# Mutations in a minibinder against D,D-heptose 1,7-bisphosphate phosphatase

A phenylalanine in a loop was the only aromatic residue at this site, among leucines, glycines and a good many charged side chains. The target was D,D-heptose 1,7-bisphosphate phosphatase from a bacterium of the FCB group, or possibly one domain of it, and the binder was a miniprotein of 72 residues. Every complex was modeled, so structures and binding outcomes alike were predictions rather than measurements.

Target sequence: MNTTNLFLFEVNASWTLFLDRDGVINQRIVDGYVRNKEEFIFIDHVKEAIEICKKRFGKIIVVTNQQGIGKGLMNEEDLQQVHDFMCNGLDNAIDKVYYSPFMASENHPSRKPNGGMALRAKCDFPDIDFKKSIMVGDSYTDILFGQKLGMKTVYISETPHENIVADMYCASLYAFALTLK

Starting binder: KKELVVEIAWELFVPMNNEGAELYMQKVGDEWVPTEKGLAFMEKKSGYDPEVIAALKKLLAEVMESIEANNQ

A model of the two together, with the target as the first chain:
Amino acid sequence: MNTTNLFLFEVNASWTLFLDRDGVINQRIVDGYVRNKEEFIFIDHVKEAIEICKKRFGKIIVVTNQQGIGKGLMNEEDLQQVHDFMCNGLDNAIDKVYYSPFMASENHPSRKPNGGMALRAKCDFPDIDFKKSIMVGDSYTDILFGQKLGMKTVYISETPHENIVADMYCASLYAFALTLK
Amino acid sequence: KKELVVEIAWELFVPMNNEGAELYMQKVGDEWVPTEKGLAFMEKKSGYDPEVIAALKKLLAEVMESIEANNQ
Repeated sequence: MNTTNLFLFEVNASWTLFLDRDGVINQRIVDGYVRNKEEFIFIDHVKEAIEICKKRFGKIIVVTNQQGIGKGLMNEEDLQQVHDFMCNGLDNAIDKVYYSPFMASENHPSRKPNGGMALRAKCDFPDIDFKKSIMVGDSYTDILFGQKLGMKTVYISETPHENIVADMYCASLYAFALTLK
Repeated sequence: KKELVVEIAWELFVPMNNEGAELYMQKVGDEWVPTEKGLAFMEKKSGYDPEVIAALKKLLAEVMESIEANNQ
């Protein structure tokens, strides 16, 4: 099929997994935002997916755009409660969660596809090596984010990717995790 | 200082993407280092703080190495 998947054999404790949140870990809200833990719904089998990934990767980092804060639809305390709920539900396998509160119109350095959150993670965890990192996301901005920093990229979509070029394509995080077994 | 380093690094990525990375970072031997223009940007934005400049050089060199490795 393709030789781009050969990098999966190299994944070990020196590799870092970067994950989008919405559409990868939790269900997206159509025309809205997850504003509280009651609105946060795990996608099927995500916990099992994270357990599998934890056995291979040395670090699992979440990077998420959260412009609902910049729009005034929620505050940072609300988001912290959502992320505490998420992390507890995943048995605290996530090493750190980074978010960007800024609106897309600001093109802030922290907001994907800009790489600020990954650069912050590198500063916090100096052993992160982007060429030994995989970005998993369900949008074009996630793929560009990973590519700008030299990561391997996995596009999550149940439908064909007509305009998105990534290293790998999976229907879900769980489908990706199964390729690591 | 971590926040300042990240902010300056990203601000430098904008012109690197728009004008060409080679205007701001260059490879000398096996090492990625800033060009004169890249260094001037780092110096001005950092307020000429040597610790911030050193951190920027290290961070950008590592990013360029990752990009190079994936692009072949």

The starting binder met the target with two helices. From helix 1, Lys2 lay against the target's Cys123 and formed a salt bridge with its Asp124, while Glu3 paired with its Arg120. Binder Val6 rested on target Gly116, Leu119 and Arg120, and binder Trp10 on target Pro109, Asn114 and Gly115.

From helix 3, Leu59 touched the target's Leu119, Glu62 paired with its Lys122, and Val63 and Ser66 met the loop phenylalanine, Phe130. Binder Ser66 and Ala69 both lay against target Lys131. Hydrogen bonds ran from Ser66 to the backbone of that lysine, and from binder Asn70 to the backbone of target Gly150.

1. With Y48D, predicted affinity held. Binder Tyr48 sat in a loop and made no lasting contact with the target, and neither did the aspartate. Trading an aromatic ring for a short acid is a big chemical change, but it probably lay too far from the interface to matter. The mutation was not kept.

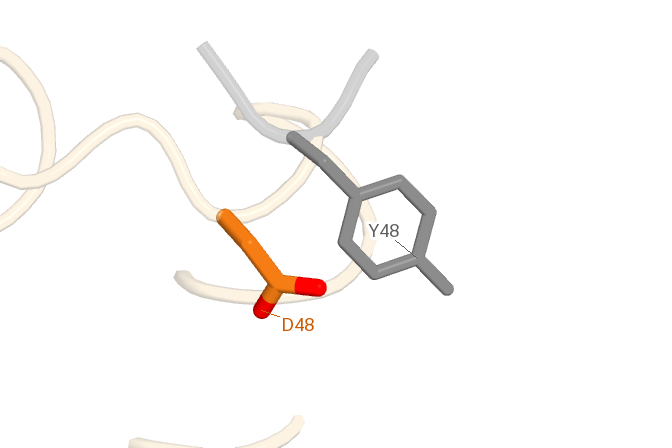
Y48D, with the old side chain gray and the new one orange; target residues, blue in close-ups, were too distant to be drawn here. In every panel, a dashed line is a polar contact in that particular model; the text follows the consensus of the predictions, so the two can differ.

2. The predicted change in binding for L59A, A69L and N70T was a large decrease. The mutant could not be placed reliably on the target, so only the old contacts of these helix 3 residues offered clues. Alanine removed most of the side chain that had reached target Leu119, leucine added bulk beside target Lys131, and threonine may have been too short to bond to the backbone of target Gly150. Any of them could have contributed.

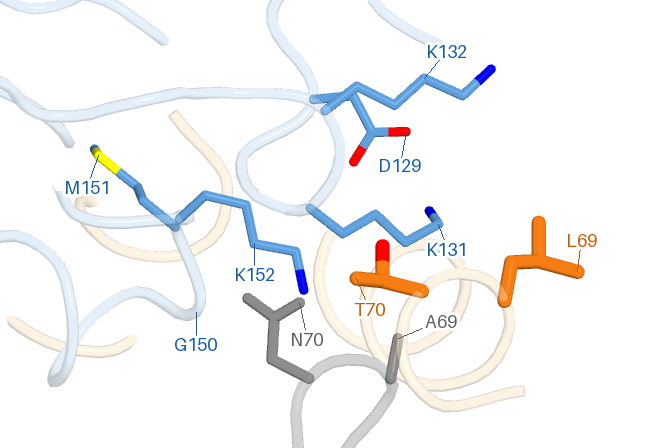
N70T and A69L, superposed on the earlier pose, near target Lys131, Gly150, Met151 and Lys152.

3. If tested, S66A would be expected to come out far behind the best design so far. Binder Ser66 had sat against target Phe130 and Lys131, bonded to the lysine's backbone, and with alanine there the model found no dependable binding mode. Alanine is nearly the same size and favors a helix, so the missing hydroxyl and its hydrogen bond were the likely cause.

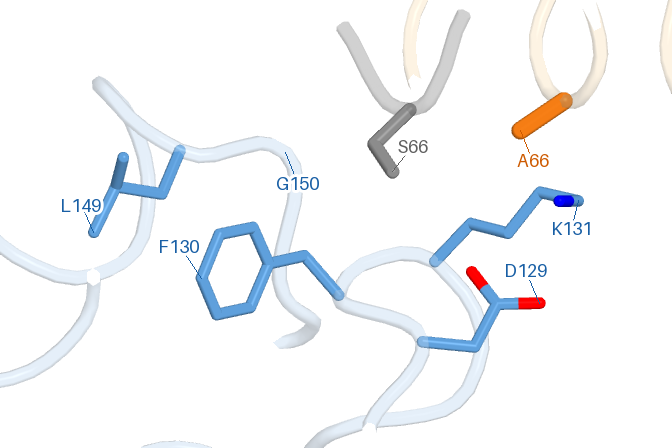
S66A, superposed on the earlier pose, beside target Asp129, Phe130 and Lys131.

4. As a result of F13Y, N17D and S66L, predicted affinity fell, and the binder's position became uncertain. In helix 1, Phe13 had made no stable target contact and Asn17 had only grazed target Lys148. Leucine at binder position 66 again removed the hydroxyl, which made it a reasonable suspect. The loss was smaller than with S66A alone, however, and the contacts did not say why.

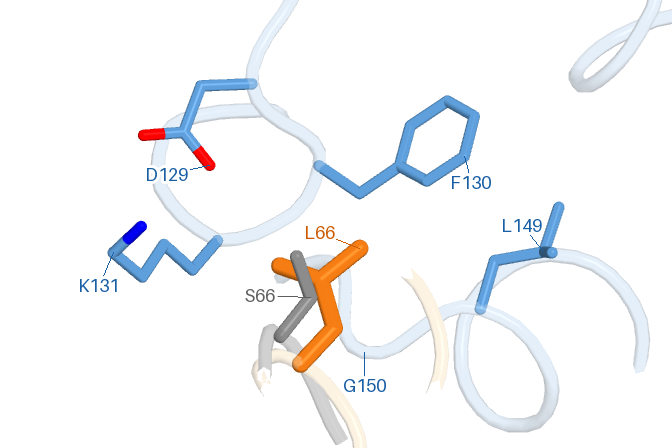
S66L, overlaid on the earlier pose, among target Phe130, Lys131, Leu149 and Gly150.

5. For V6D, S66A and N70S, the computed effect on binding was a steep drop, with no trustworthy complex to inspect. Aspartate put a charge where binder Val6 had covered target Gly116, Leu119 and Arg120, and burying a carboxylate is usually costly. Serine shortened the binder's reach toward target Gly150. Since S66A had been very damaging alone, the other two mutations could not be judged.

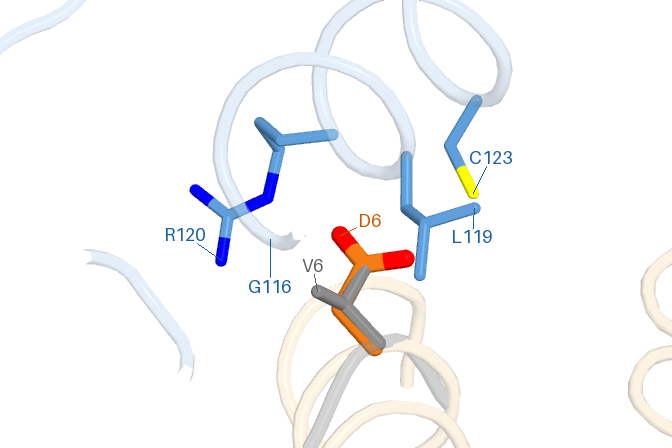
V6D, overlaid on the earlier pose, facing target Gly116, Leu119, Arg120 and Cys123.

6. In a test, L59Y would be expected to trail the best design so far by a wide margin. Binder Leu59 had made a simple aliphatic contact with target Leu119, and the tyrosine mutant had no well-defined placement. A longer, rigid ring with a polar tip presumably fitted poorly against that target helix.

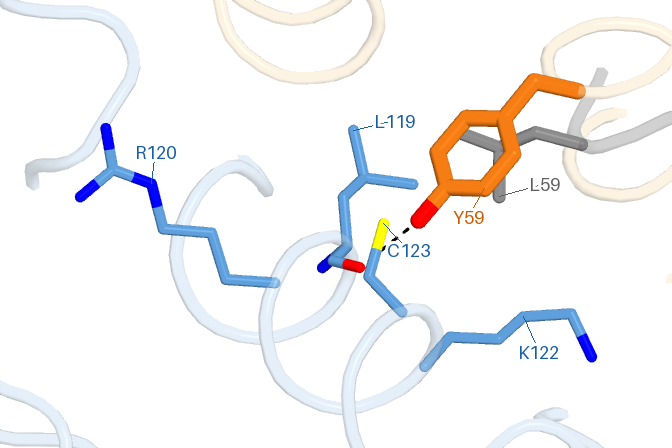
L59Y, with target Leu119, Arg120, Lys122 and Cys123.

7. Following V63S, modeled affinity fell sharply. Binder Val63 had pressed on the ring of target Phe130, and the mutant no longer docked convincingly. Serine offers a hydroxyl in place of two methyl groups, so the result suggested that the phenylalanine needed a nonpolar partner at this point on helix 3.

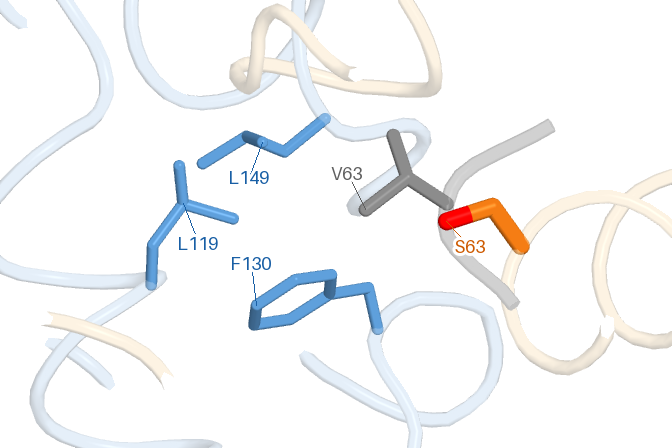
V63S, placed on the earlier pose, near target Leu119, Phe130 and Leu149.

8. The prediction for K2R, E62R and V63I was much weaker binding, in no reliable orientation. Arginine at binder position 2 preserved the charge that had paired with target Asp124, and isoleucine added only one carbon beside target Phe130. E62R was the most drastic chemically, since it set a positive charge opposite target Lys122, where there had been a salt bridge. Repulsion was plausible, although no mutant isolated it.

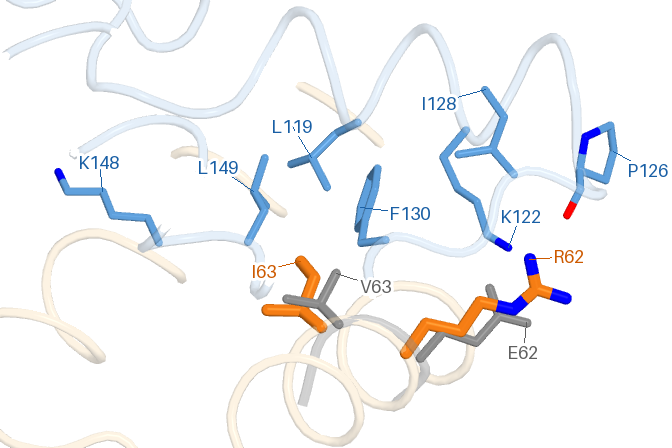
V63I and E62R, placed on the earlier pose, with target Leu119, Lys122, Phe130 and Leu149.

9. A mutant carrying W10Y, L59N and V63I was predicted to finish far behind the best design so far, which was still the starting sequence. Tyrosine offered a smaller ring to target Pro109, Asn114 and Gly115, asparagine brought a polar amide to target Leu119, and isoleucine again added bulk at target Phe130. The modeled complex was too uncertain to show new contacts or to divide the blame.

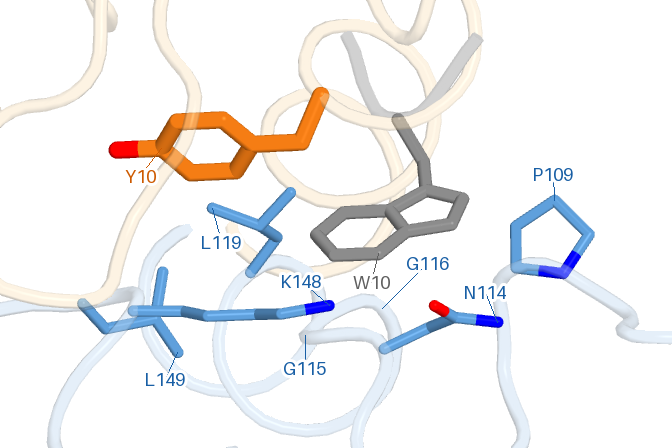
W10Y, superposed on the earlier pose, near target Pro109, Asn114, Gly115 and Gly116.

10. As a result of W10S, predicted affinity rose greatly. Binder Trp10 had covered target Pro109, Asn114 and Gly115, whereas the serine merely brushed Pro109, Gly116 and Leu119. The next turn of helix 1 took over the vacated surface, with Phe13 settling on target Gly115 and Val14 on target Pro109 and Asn114. In exchange, binder Val6 left target Gly116 and Leu119, and binder Glu3 lost its packing against target Arg120 but kept the salt bridge. The bulky indole may have been propping this part of the helix away from the target, whose glycines allow a close approach. This mutant became the best design so far.

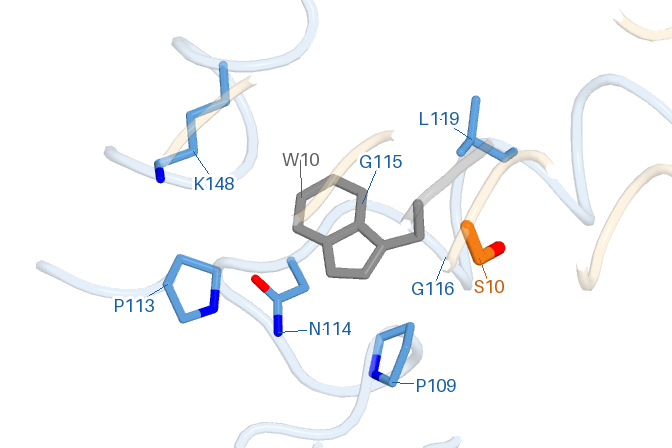
W10S, with target Pro109, Asn114, Gly115, Gly116 and Leu119.

11. The computed change in binding for P15A, E43K and Y48D was an increase. These binder positions, in helix 1, helix 2 and a loop respectively, had no persistent target contact before or after, so contacts did not explain the gain. Removing a proline next to Val14 might have steadied helix 1, but that mutation was never tried alone, and Y48D had been neutral in the starting design. All three were carried forward with W10S.

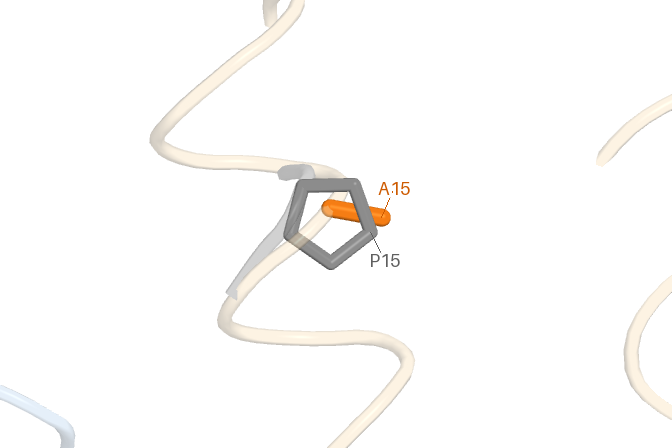
P15A, with no target residue near enough to be drawn.

12. If tested, S66P would be expected to fall behind the best design so far. Proline still lay against target Phe130 and Lys131 and also reached Gly150, but the hydrogen bond to the Lys131 backbone was gone. Binder Leu59, Ile67 and Ala69 also lost their respective contacts with target Leu119, Lys148 and Lys131. Besides lacking the hydroxyl, proline probably distorted helix 3.

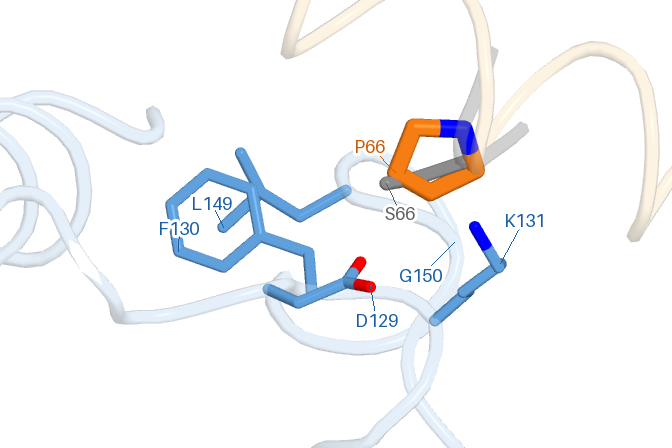
S66P, beside target Phe130, Lys131 and Gly150.

13. With S10T, I67E and A69Q, predicted affinity dropped steeply. The binder's new Thr10 rested on target Pro109 and Gly116, and its Gln69 kept the contact with target Lys131. Where binder Ile67 had leaned on target Lys148, glutamate only skimmed the stretch from Gln147 to Gly150, despite its complementary charge. Binder Glu62 also stopped packing against target Lys122, and binder Asn70 lost a hydrogen bond that by then ran to target Lys152. Crowding at position 10 and lost nonpolar contact at 67 were both possible causes.

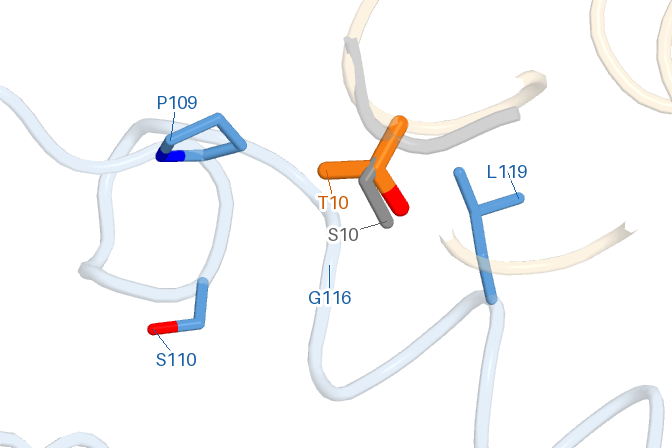
S10T, with target Pro109, Ser110, Gly116 and Leu119.

14. For V14F, E22D and K44E, the model gave essentially no change in binding. Phenylalanine at binder position 14 kept the valine's contacts with target Pro109 and Asn114 and added Asn107, which suggested that this loop had room for a ring but little need of one. Binder positions 22, in a loop, and 44, in helix 2, stayed clear of the target. None of the mutations was kept.

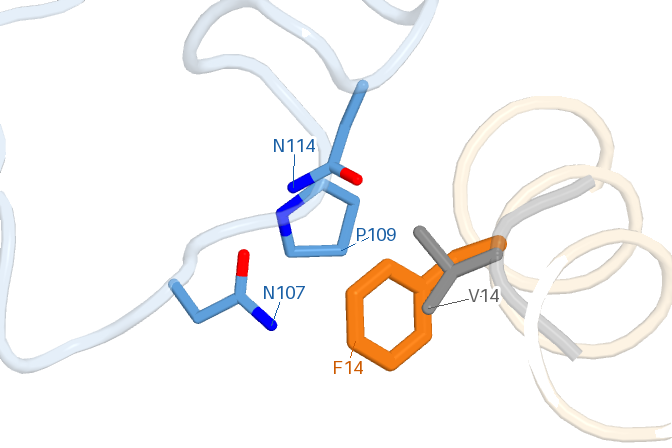
V14F, near target Asn107, Pro109 and Asn114.

15. Put to a test, N70V would be expected to come out level with the best design so far. Valine stayed against target Gly150 but could not make the asparagine's hydrogen bond to target Lys152. Near the end of helix 3, that bond may have been exposed to competing water and so worth little. The binder retained Asn70.

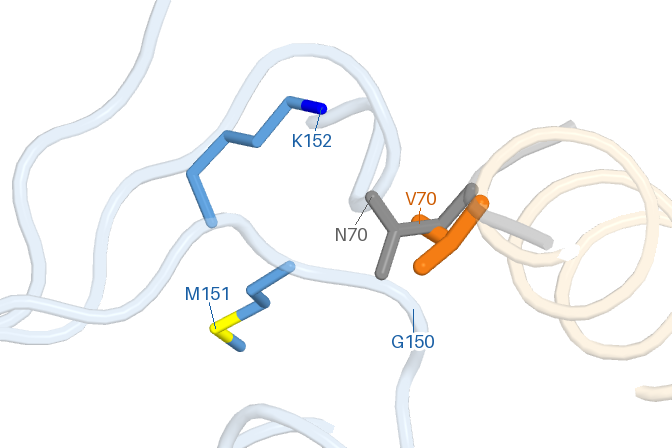
N70V, beside target Gly150, Met151 and Lys152.

16. As a result of F13K, N17R and N70S, computed affinity fell greatly, and no credible complex emerged. Binder Phe13 had by then been nestled among target Gly115, Leu119, Lys148 and Leu149, with binder Asn17 also against Lys148. The mutant removed the ring and brought two positive charges toward that lysine. This seemed a likelier cause than the serine, given that position 70 had tolerated valine, but the effects were not separated.

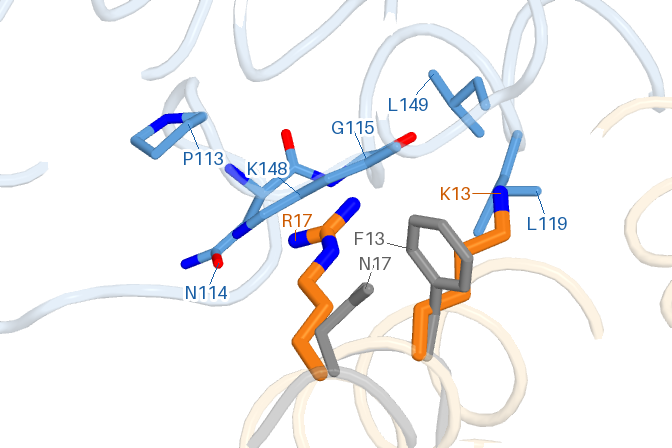
F13K and N17R, overlaid on the earlier pose, among target Gly115, Leu119, Lys148 and Leu149.

17. The predicted effect of A9T, S10T and I67T was a large loss of binding. Binder Thr9 pressed on target Leu119, and Thr10 on target Pro109 and Gly116, where the smaller residues had made only glancing contact. Binder position 67 shifted from target Lys148 to Leu149, and binder Lys2 gained packing against target Asp124. The added contacts thus did not account for the outcome. Threonine's branched side chain may have crowded the interface or weakened the helices, and although both mutants containing S10T fared badly, both also lacked Ile67.

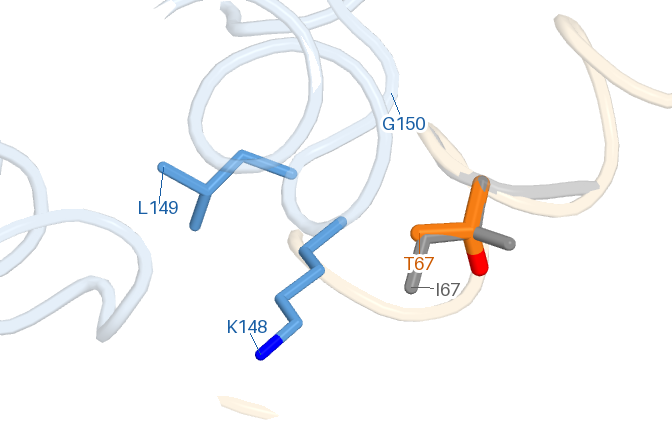
I67T, with target Lys148, Leu149 and Gly150.

18. If tested, E3G would be expected to roughly match the best design so far. Glycine gave up the salt bridge to target Arg120 and scarcely reached that residue, and binder Phe13 lost its contact with target Leu119. An ion pair at the start of helix 1 was probably well solvated and contributed little. The mutation was not adopted.

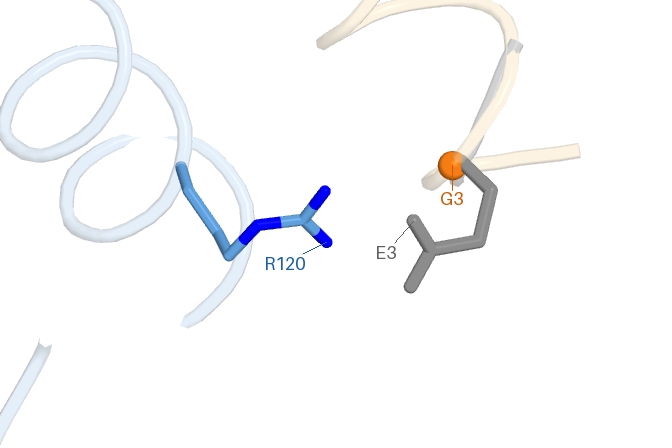
E3G, opposite target Arg120.

The best design overall was mutant 11, which carried W10S, P15A, E43K and Y48D and was predicted to bind far better than the starting binder.

Final binder: KKELVVEIASELFVAMNNEGAELYMQKVGDEWVPTEKGLAFMKKKSGDDPEVIAALKKLLAEVMESIEANNQ

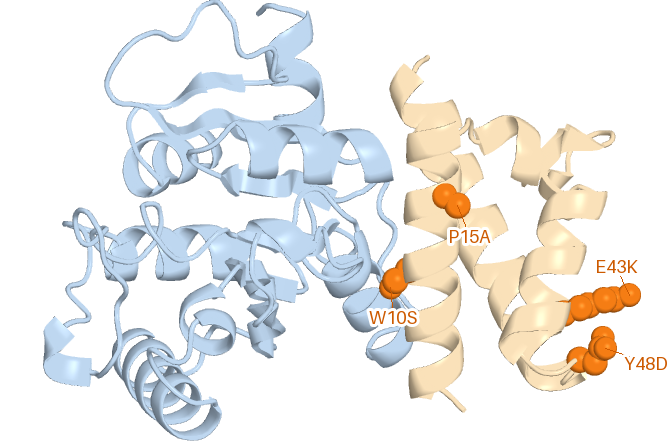
The whole final complex, with the target pale blue, the binder pale orange and the side chains that differ from the start as orange spheres.

The predictions favored a binder that laid two helices over the target's Leu119, Phe130 and neighboring glycines. On helix 3, single mutations supported leucine at 59 against target Leu119, a compact nonpolar residue such as valine at 63 against target Phe130, and serine at 66 to bond with the backbone of target Lys131. On helix 1, they favored a small serine at 10, with Phe13 and a nonpolar residue at 14 covering the target around Gly115 and Pro109. Support for Phe13 itself, for Ile67 against target Lys148 and for Glu62 opposite target Lys122 came only from contacts and combined mutations, as did the case for alanine at 15. The binder's Glu3 salt bridge and Asn70 hydrogen bond each appeared dispensable.

The clearest things to avoid in the binder, according to the predictions, were tryptophan at 10, tyrosine at 59, a small polar residue at 63 and loss of the hydroxyl at 66. Less certainly, they argued against threonine at 10, polar replacements for Ile67, and positive charges facing the target's Lys122 or Lys148.